A tyrosine on a helix of HmoA, a heme-degrading monooxygenase from Pseudomonadota, sat at the centre of this site, with acidic side chains and small glycines on the neighbouring turns. The binder was a 123-residue nanobody.

Target sequence: MIGEVVVIGDLKLRDGVQAEEYDRLGERMYGIVSGLPGFLSLKSFKADDGEELTVFRFASEEALEAWRTHPEHVETMKRGHAEFYSSGFLQICKVIREVGPFKHA

Starting nanobody: QLQLQESGPGLVKPSETLSLTCTVSGGSVTELYKEYGWIRQPPGKGLEWIGHINFGLIAFYNPSLENRVTISVDTSKNQFSLKLSSVTAADTAVYYCARIAFSFRFGFEAGVRGQGTLVTVSS

Predicted structure:
Amino acid sequence: MIGEVVVIGDLKLRDGVQAEEYDRLGERMYGIVSGLPGFLSLKSFKADDGEELTVFRFASEEALEAWRTHPEHVETMKRGHAEFYSSGFLQICKVIREVGPFKHA
Amino acid sequence: QLQLQESGPGLVKPSETLSLTCTVSGGSVTELYKEYGWIRQPPGKGLEWIGHINFGLIAFYNPSLENRVTISVDTSKNQFSLKLSSVTAADTAVYYCARIAFSFRFGFEAGVRGQGTLVTVSS
Repeated sequence: MIGEVVVIGDLKLRDGVQAEEYDRLGERMYGIVSGLPGFLSLKSFKADDGEELTVFRFASEEALEAWRTHPEHVETMKRGHAEFYSSGFLQICKVIREVGPFKHA
Repeated sequence: QLQLQESGPGLVKPSETLSLTCTVSGGSVTELYKEYGWIRQPPGKGLEWIGHINFGLIAFYNPSLENRVTISVDTSKNQFSLKLSSVTAADTAVYYCARIAFSFRFGFEAGVRGQGTLVTVSS
């Protein structure tokens, strides 16, 4: 929908990272973000060439801001940069045009 | 330890509502940062995600089913439920309730789940 915000992330893990702890933190982060007003979805994608992306959808910039500034999220991202992630990017996008949803028989 | 058990009718007539309940023991349906949900497997086919409900009782549904599906929680009984309306033969499947786990590495995966219950849609 026009005005929705899409966050596209590709955050790569360091070799030898504590996978169990990373997964535990991820589950906690999903529990938090999915409870925030205006959260729409979170989905992971893997392309045929191996590229992996995580896509968040929010109803508005205000909804994204609530997530971006959430104290536990902020602390977890600090840990991510310090302990878990070797490289990556985040792209913050606005939906400027939408065609659909379509539904065909 | 956490156990989930499905209950409900195994036979549902076309156009009626499929209704299942999952009883959770050894854990809580309102456990912080945990999700519970429903998946199904039609005969000879793969698993299909139906939906889940988070610890804040907000439901998220498979878009292909969202106009027919409701997941709800009864916290006093430590249960959650599935209602799927206007069923057809295509809804015949083994239905599982499950604890749903999210990770950034793997996305959503069914963790502990029930043994499954076959629901047949037939006249």

The structures and binding effects described here, however plausible, were computed and never measured. Numbering runs sequentially along each chain, without an antibody scheme. Each mutant was compared with the baseline, the best design up to that point, and only swaps that improved on it were kept.

The CDR2 swap I58->R was expected to hurt. Isoleucine had rested against target G35, and the arginine mutant could not be placed reliably. A glycine leaves the helix backbone exposed, a surface that probably suited a compact hydrocarbon better than a long, charged chain.

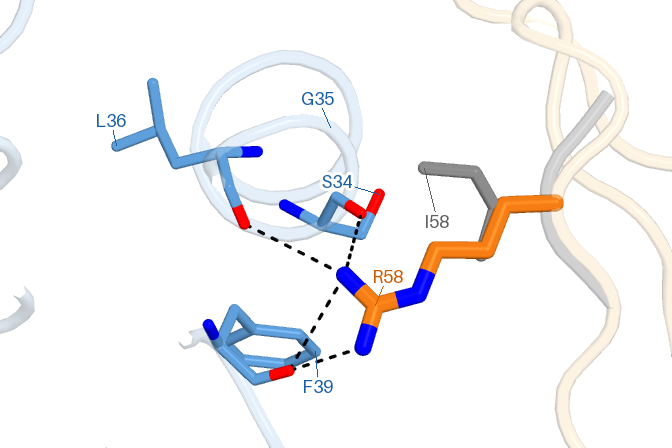
I58->R near target S34, G35, L36 and F39, with the old side chain gray, the new one orange and target residues blue. Throughout, dashed lines are the polar contacts of just the one model drawn; only those that persist from model to model count as bonds in the text.

In CDR3, F104->P was predicted to hurt. The phenylalanine had nestled among target Y22, G26, M29, T54 and F56, and no dependable complex emerged without it. Proline presumably left that largely nonpolar pocket unfilled, and may also have bent the loop.

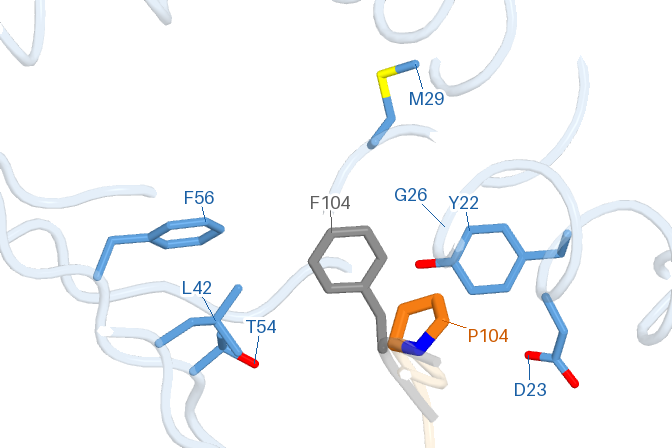
F104->P among target Y22, G26, M29, T54 and F56.

G107->H, further along CDR3, hurt the predicted binding. Glycine had only grazed target S44, and the histidine mutant's position was uncertain. The loop may have lacked room for a ring, or needed backbone angles that glycine adopts most easily.

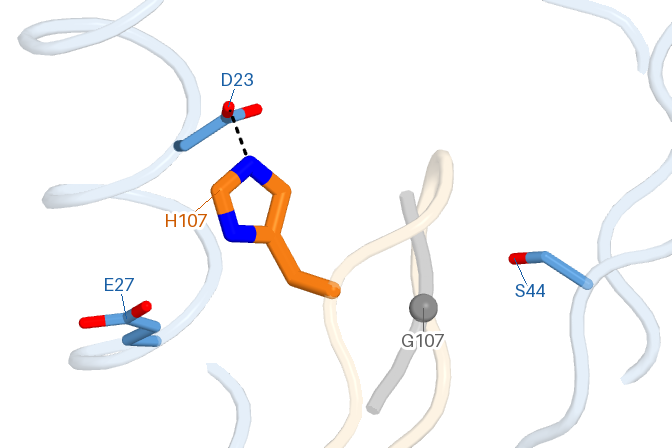
G107->H near target D23, E27 and S44.

The prediction for I100->K was that it would hurt. This CDR3 isoleucine had made only glancing contact with target E27. A lysine might in principle pair with that acid, but no trustworthy arrangement showed it doing so, and the isoleucine may have mattered more as support for its own loop.

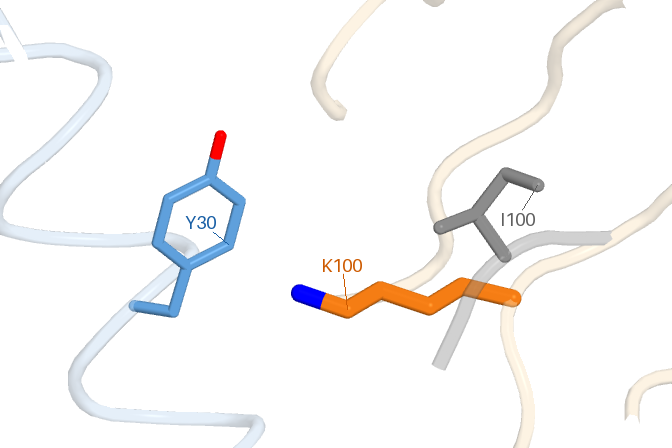
I100->K overlaid on the baseline pose, beside target Y30.

Leucine in the CDR3 swap G107->L was expected to hurt. The faint contact with target S44 gave way to an unresolved binding mode. Since a nonpolar side chain fared poorly just as histidine had, size or backbone freedom seemed a likelier cause than polarity.

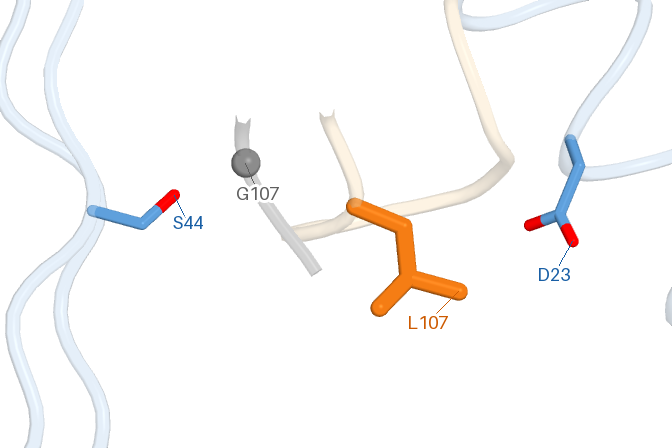
G107->L overlaid on the baseline pose, near target D23 and S44.

R105->Y hurt in the calculation. The CDR3 arginine had formed a salt bridge with target D23 while lying against target L13 and Y22. Tyrosine could not supply that charge, a plausible cost, although the mutant's geometry was too uncertain to confirm it.

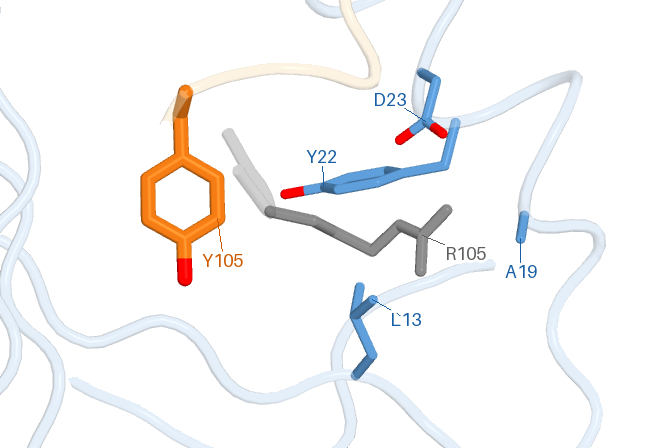
R105->Y overlaid on the baseline pose, near target L13, Y22 and D23.

Together, Y33->R + F104->L + F108->H were expected to hurt. In CDR1, Y33 had covered target R28, G31 and I32, while in CDR3, F104 had filled the pocket and F108 had leaned on the central tyrosine, target Y30. The mutant found no convincing fit. Repulsion from R28 and poorer packing were both possible, but no single swap could be blamed.

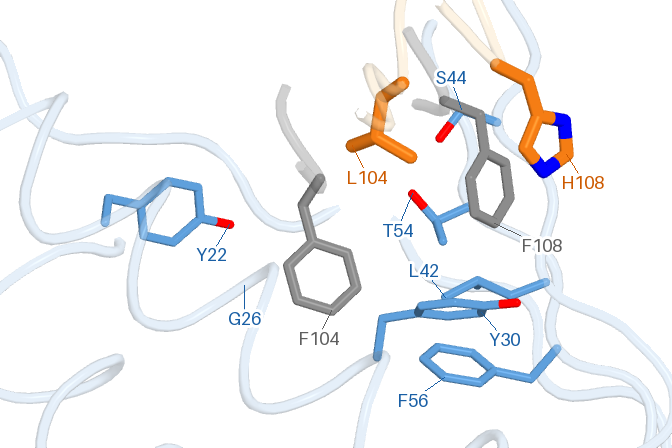
F104->L + F108->H overlaid on the baseline pose, with target Y22, Y30, L42 and F56.

With F104->T, the expected effect was to hurt binding. The ring's contacts with target Y22, M29 and their neighbours had no reliable counterpart in the mutant. Threonine, short and partly polar, probably could not reach across the pocket.

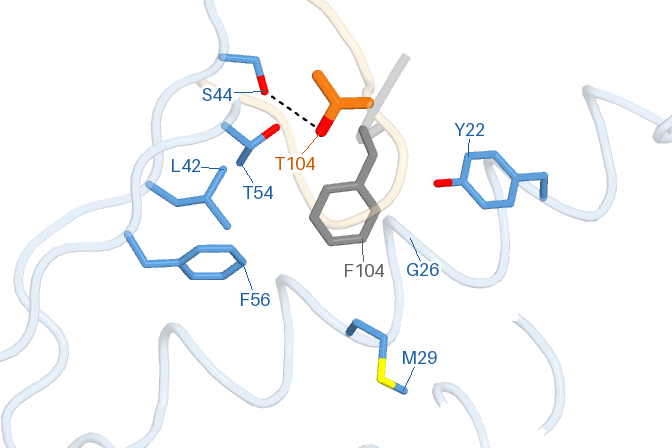
F104->T among target Y22, G26, M29, T54 and F56.

G107->T was predicted to hurt. Where glycine had brushed target S44, threonine left the docking in doubt. Even a modest side chain had now fared poorly, strengthening the inference that this part of CDR3 needed glycine's smallness or flexibility.

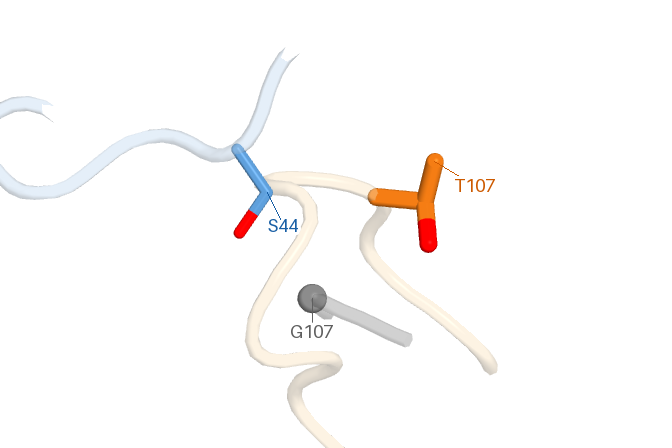
G107->T overlaid on the baseline pose, beside target S44.

Enlarging a CDR2 ring with F60->W hurt the modelled binding. Phenylalanine had lain against target S34 and F39, where the helix gives way to a loop. The tryptophan mutant had no well-defined placement, perhaps because its double ring was too broad for that spot.

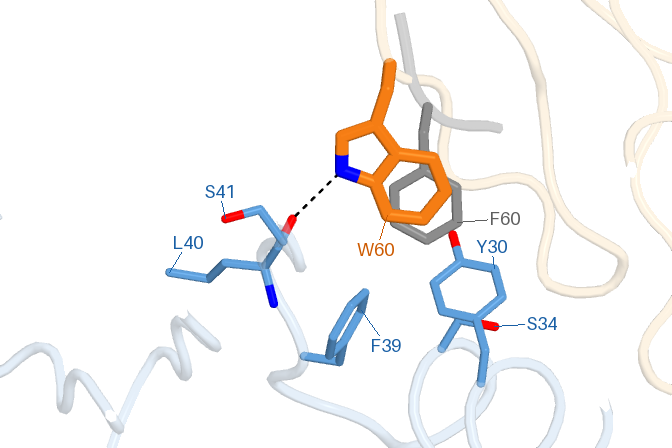
F60->W near target Y30, S34, F39 and L40.

The CDR1 swap E35->L was expected to help, and it became the new baseline. Glutamate had touched target Y30 while holding its negative charge close to target E27. Leucine kept the Y30 contact without the charge, and binder F102 gained packing against target G26. The likely benefit was relief from repulsion, along with a more suitable nonpolar neighbour for the tyrosine ring.

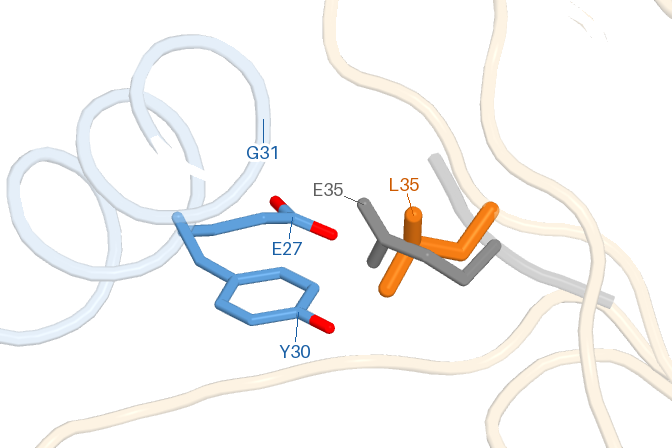
E35->L beside target E27, Y30 and G31.

Added to that baseline, G56->V helped in the prediction and was carried forward. The CDR2 glycine had made no lasting contact, whereas valine settled onto target G35. Binder F55 now met G35 too, F102 gained a backbone hydrogen bond to target E27, and F104 reached target L42. Covering the end of the helix may have seated the whole nanobody more snugly.

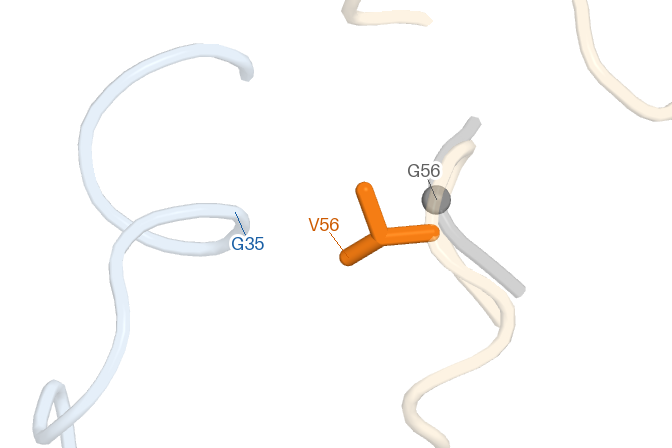
G56->V beside target G35.

F102->H in CDR3 was expected to hurt badly. Histidine preserved the packing on target Y30 and L42 and still hydrogen-bonded to target E27 through the backbone, so the local contacts did not explain the drop. Elsewhere, binder F104 lost target Y22 and binder R105 lost target L13, suggesting that the smaller, more polar ring had unsettled the loop.

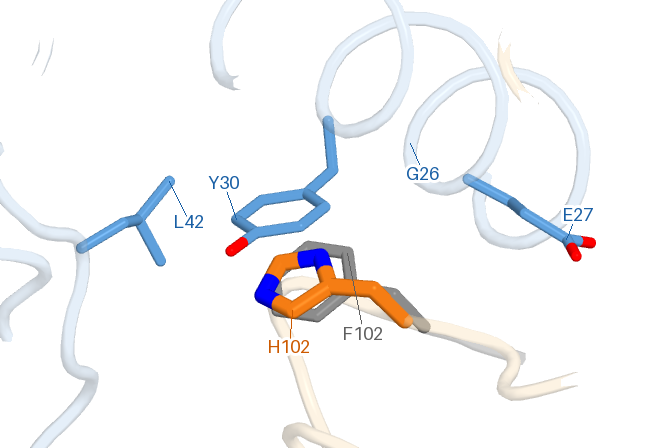
F102->H among target G26, E27, Y30 and L42.

The combination F55->R + I100->V + F106->T hurt predicted binding severely. In CDR2, F55 had covered target G35, while I100 and F106 in CDR3 had only skimmed target E27 and D23, respectively. The mutant gave no credible complex. Losing so much nonpolar bulk may have been responsible, though the swaps could not be judged separately.

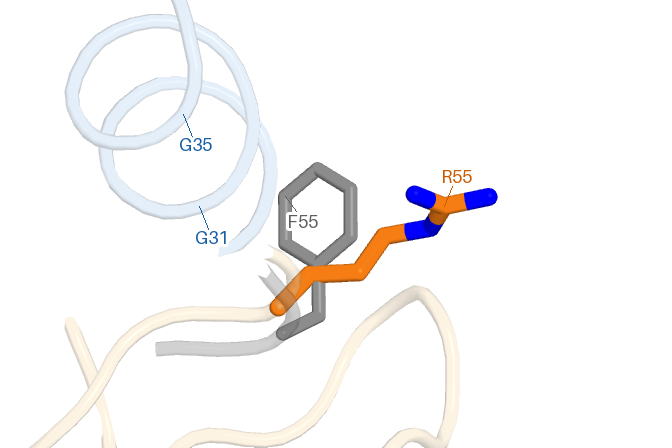
F55->R overlaid on the baseline pose, near target G31 and G35.

Y33->N + S103->A + F104->Y was expected to hurt a great deal. In the baseline, Y33 had spanned target R28, G31 and I32, S103 had touched target D23, and F104 had sat among target Y22, G26, L42 and F56. The new contacts could not be read with confidence. Lost helix coverage or a hydroxyl forced into the pocket might each have contributed.

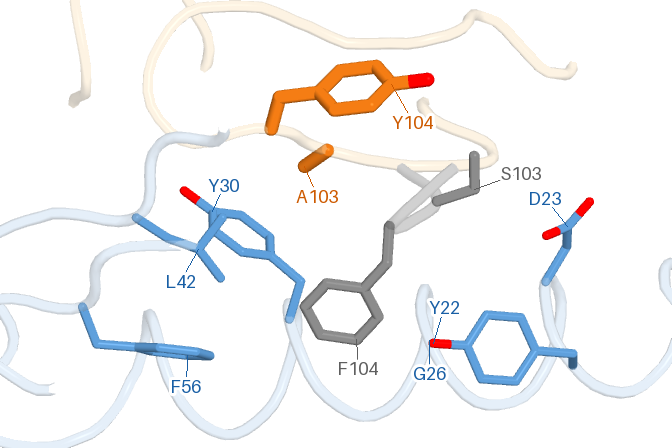
S103->A + F104->Y overlaid on the baseline pose, with target Y22, D23, L42 and F56.

Trimming CDR3 with F108->S hurt sharply in the model. Phenylalanine had pressed against target Y30, but serine held no steady contact. Binder F55 also slipped off target G35, and F102 lost its backbone hydrogen bond to target E27. The ring therefore seemed to brace the interface well beyond its immediate neighbour.

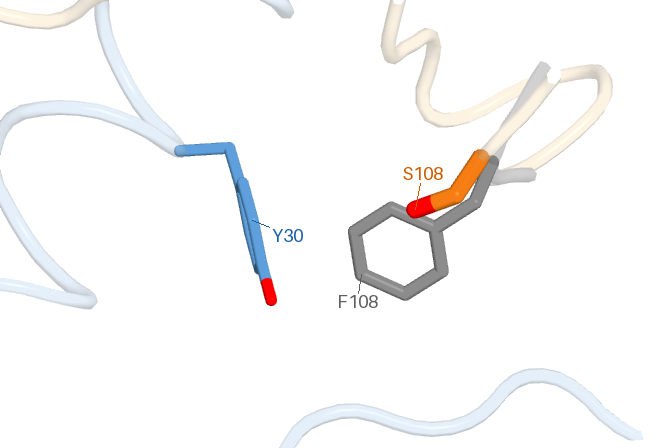
F108->S beside target Y30.

For F104->M, the expectation was that it would hurt greatly. Methionine kept target Y22 and touched target T54, but gave up the ring's contacts with G26, L42 and F56, and binder R105 came away from target L13. Hydrophobicity alone was apparently insufficient, and the pocket seemed to prefer a flat, rigid, nonpolar ring.

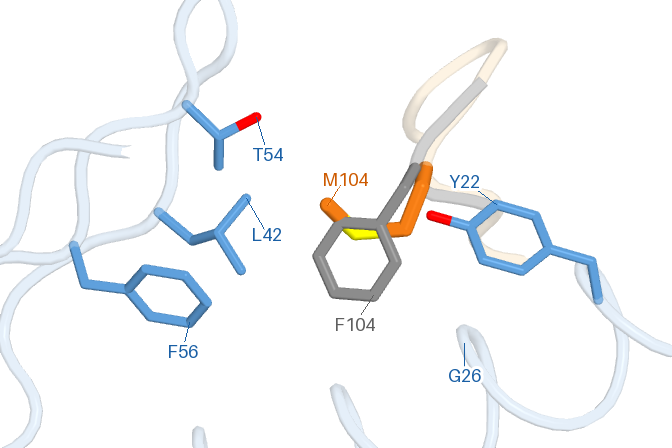
F104->M among target Y22, G26, L42, T54 and F56.

F55->Y + A101->R + F106->R was expected to help, and all three swaps joined the baseline. In CDR3, A101 and F106 had scarcely reached the target's acids. Now R101 lay along target E27 and formed a salt bridge with it, while R106 paired with target D23. In CDR2, Y55 kept the contact with target G35. Binder F104 regained target T54, although R105 stopped packing against target L13 and Y22. Charge complementarity was an attractive explanation, but none of these swaps was tested alone.

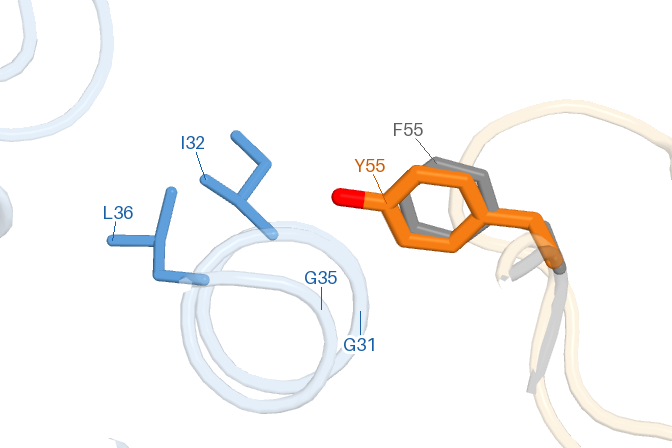
F55->Y near target G31, I32, G35 and L36.

Y33->Q in CDR1 was predicted to hurt heavily. Glutamine still touched target G31 and I32 and replaced packing on target R28 with a hydrogen bond, while binder F102 and F104 picked up target G26 and F56, respectively. These contacts did not account for the loss. Possibly an exposed hydrogen bond was a poor exchange for a broad ring lying over the helix.

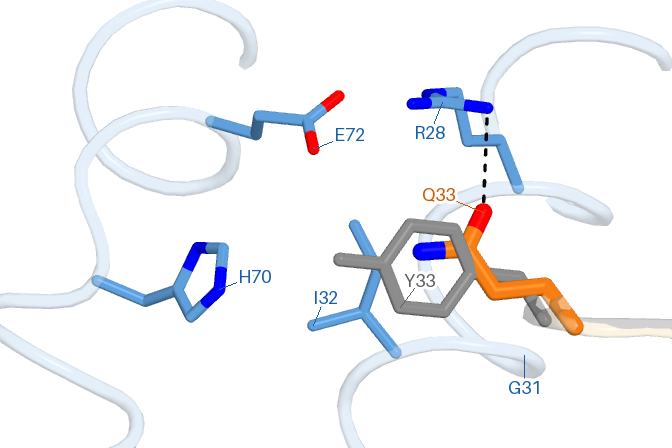
Y33->Q near target R28, G31, I32, H70 and E72.

The best design overall carried E35->L + F55->Y + G56->V + A101->R + F106->R. It was predicted to bind far better than the start, with a confidently modelled interface.

Its sequence: QLQLQESGPGLVKPSETLSLTCTVSGGSVTELYKLYGWIRQPPGKGLEWIGHINYVLIAFYNPSLENRVTISVDTSKNQFSLKLSSVTAADTAVYYCARIRFSFRRGFEAGVRGQGTLVTVSS

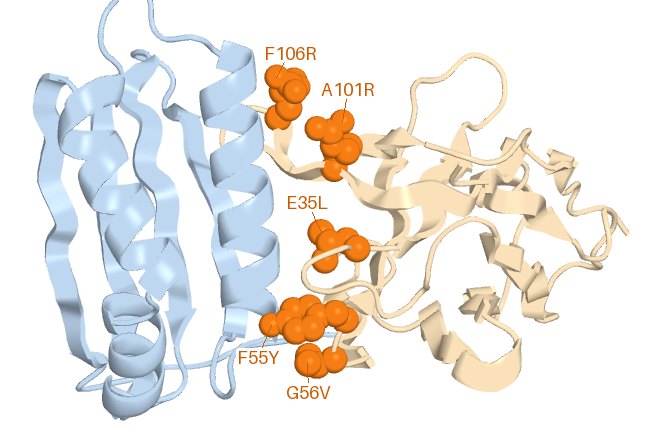
The whole final complex, with the target pale blue, the binder pale orange and the side chains that differ from the start as orange spheres.

The predictions favored a binder that wrapped the target helix in aromatic and nonpolar side chains. Binder L35, H52, F102 and F108 surrounded target Y30, and F104 filled the pocket by target Y22, G26, L42 and T54. Further along, binder Y33 covered target R28, G31 and I32, Y55 and V56 covered target G35, N54 hydrogen-bonded to the backbone of target S34, and F60 rested against S34 and F39. Opposite the target's acids E27 and D23, the best design placed arginines at binder positions 101 and 106.

The same predictions argued against an acid near target E27, against smaller or more polar replacements for binder Y33, F102, F104 and F108, and against extra bulk at binder F60 or G107. Positive charge was not favored everywhere, since it hurt at binder positions 58 and 100. It appeared to belong where a side chain could reach an acid while leaving the nonpolar packing intact.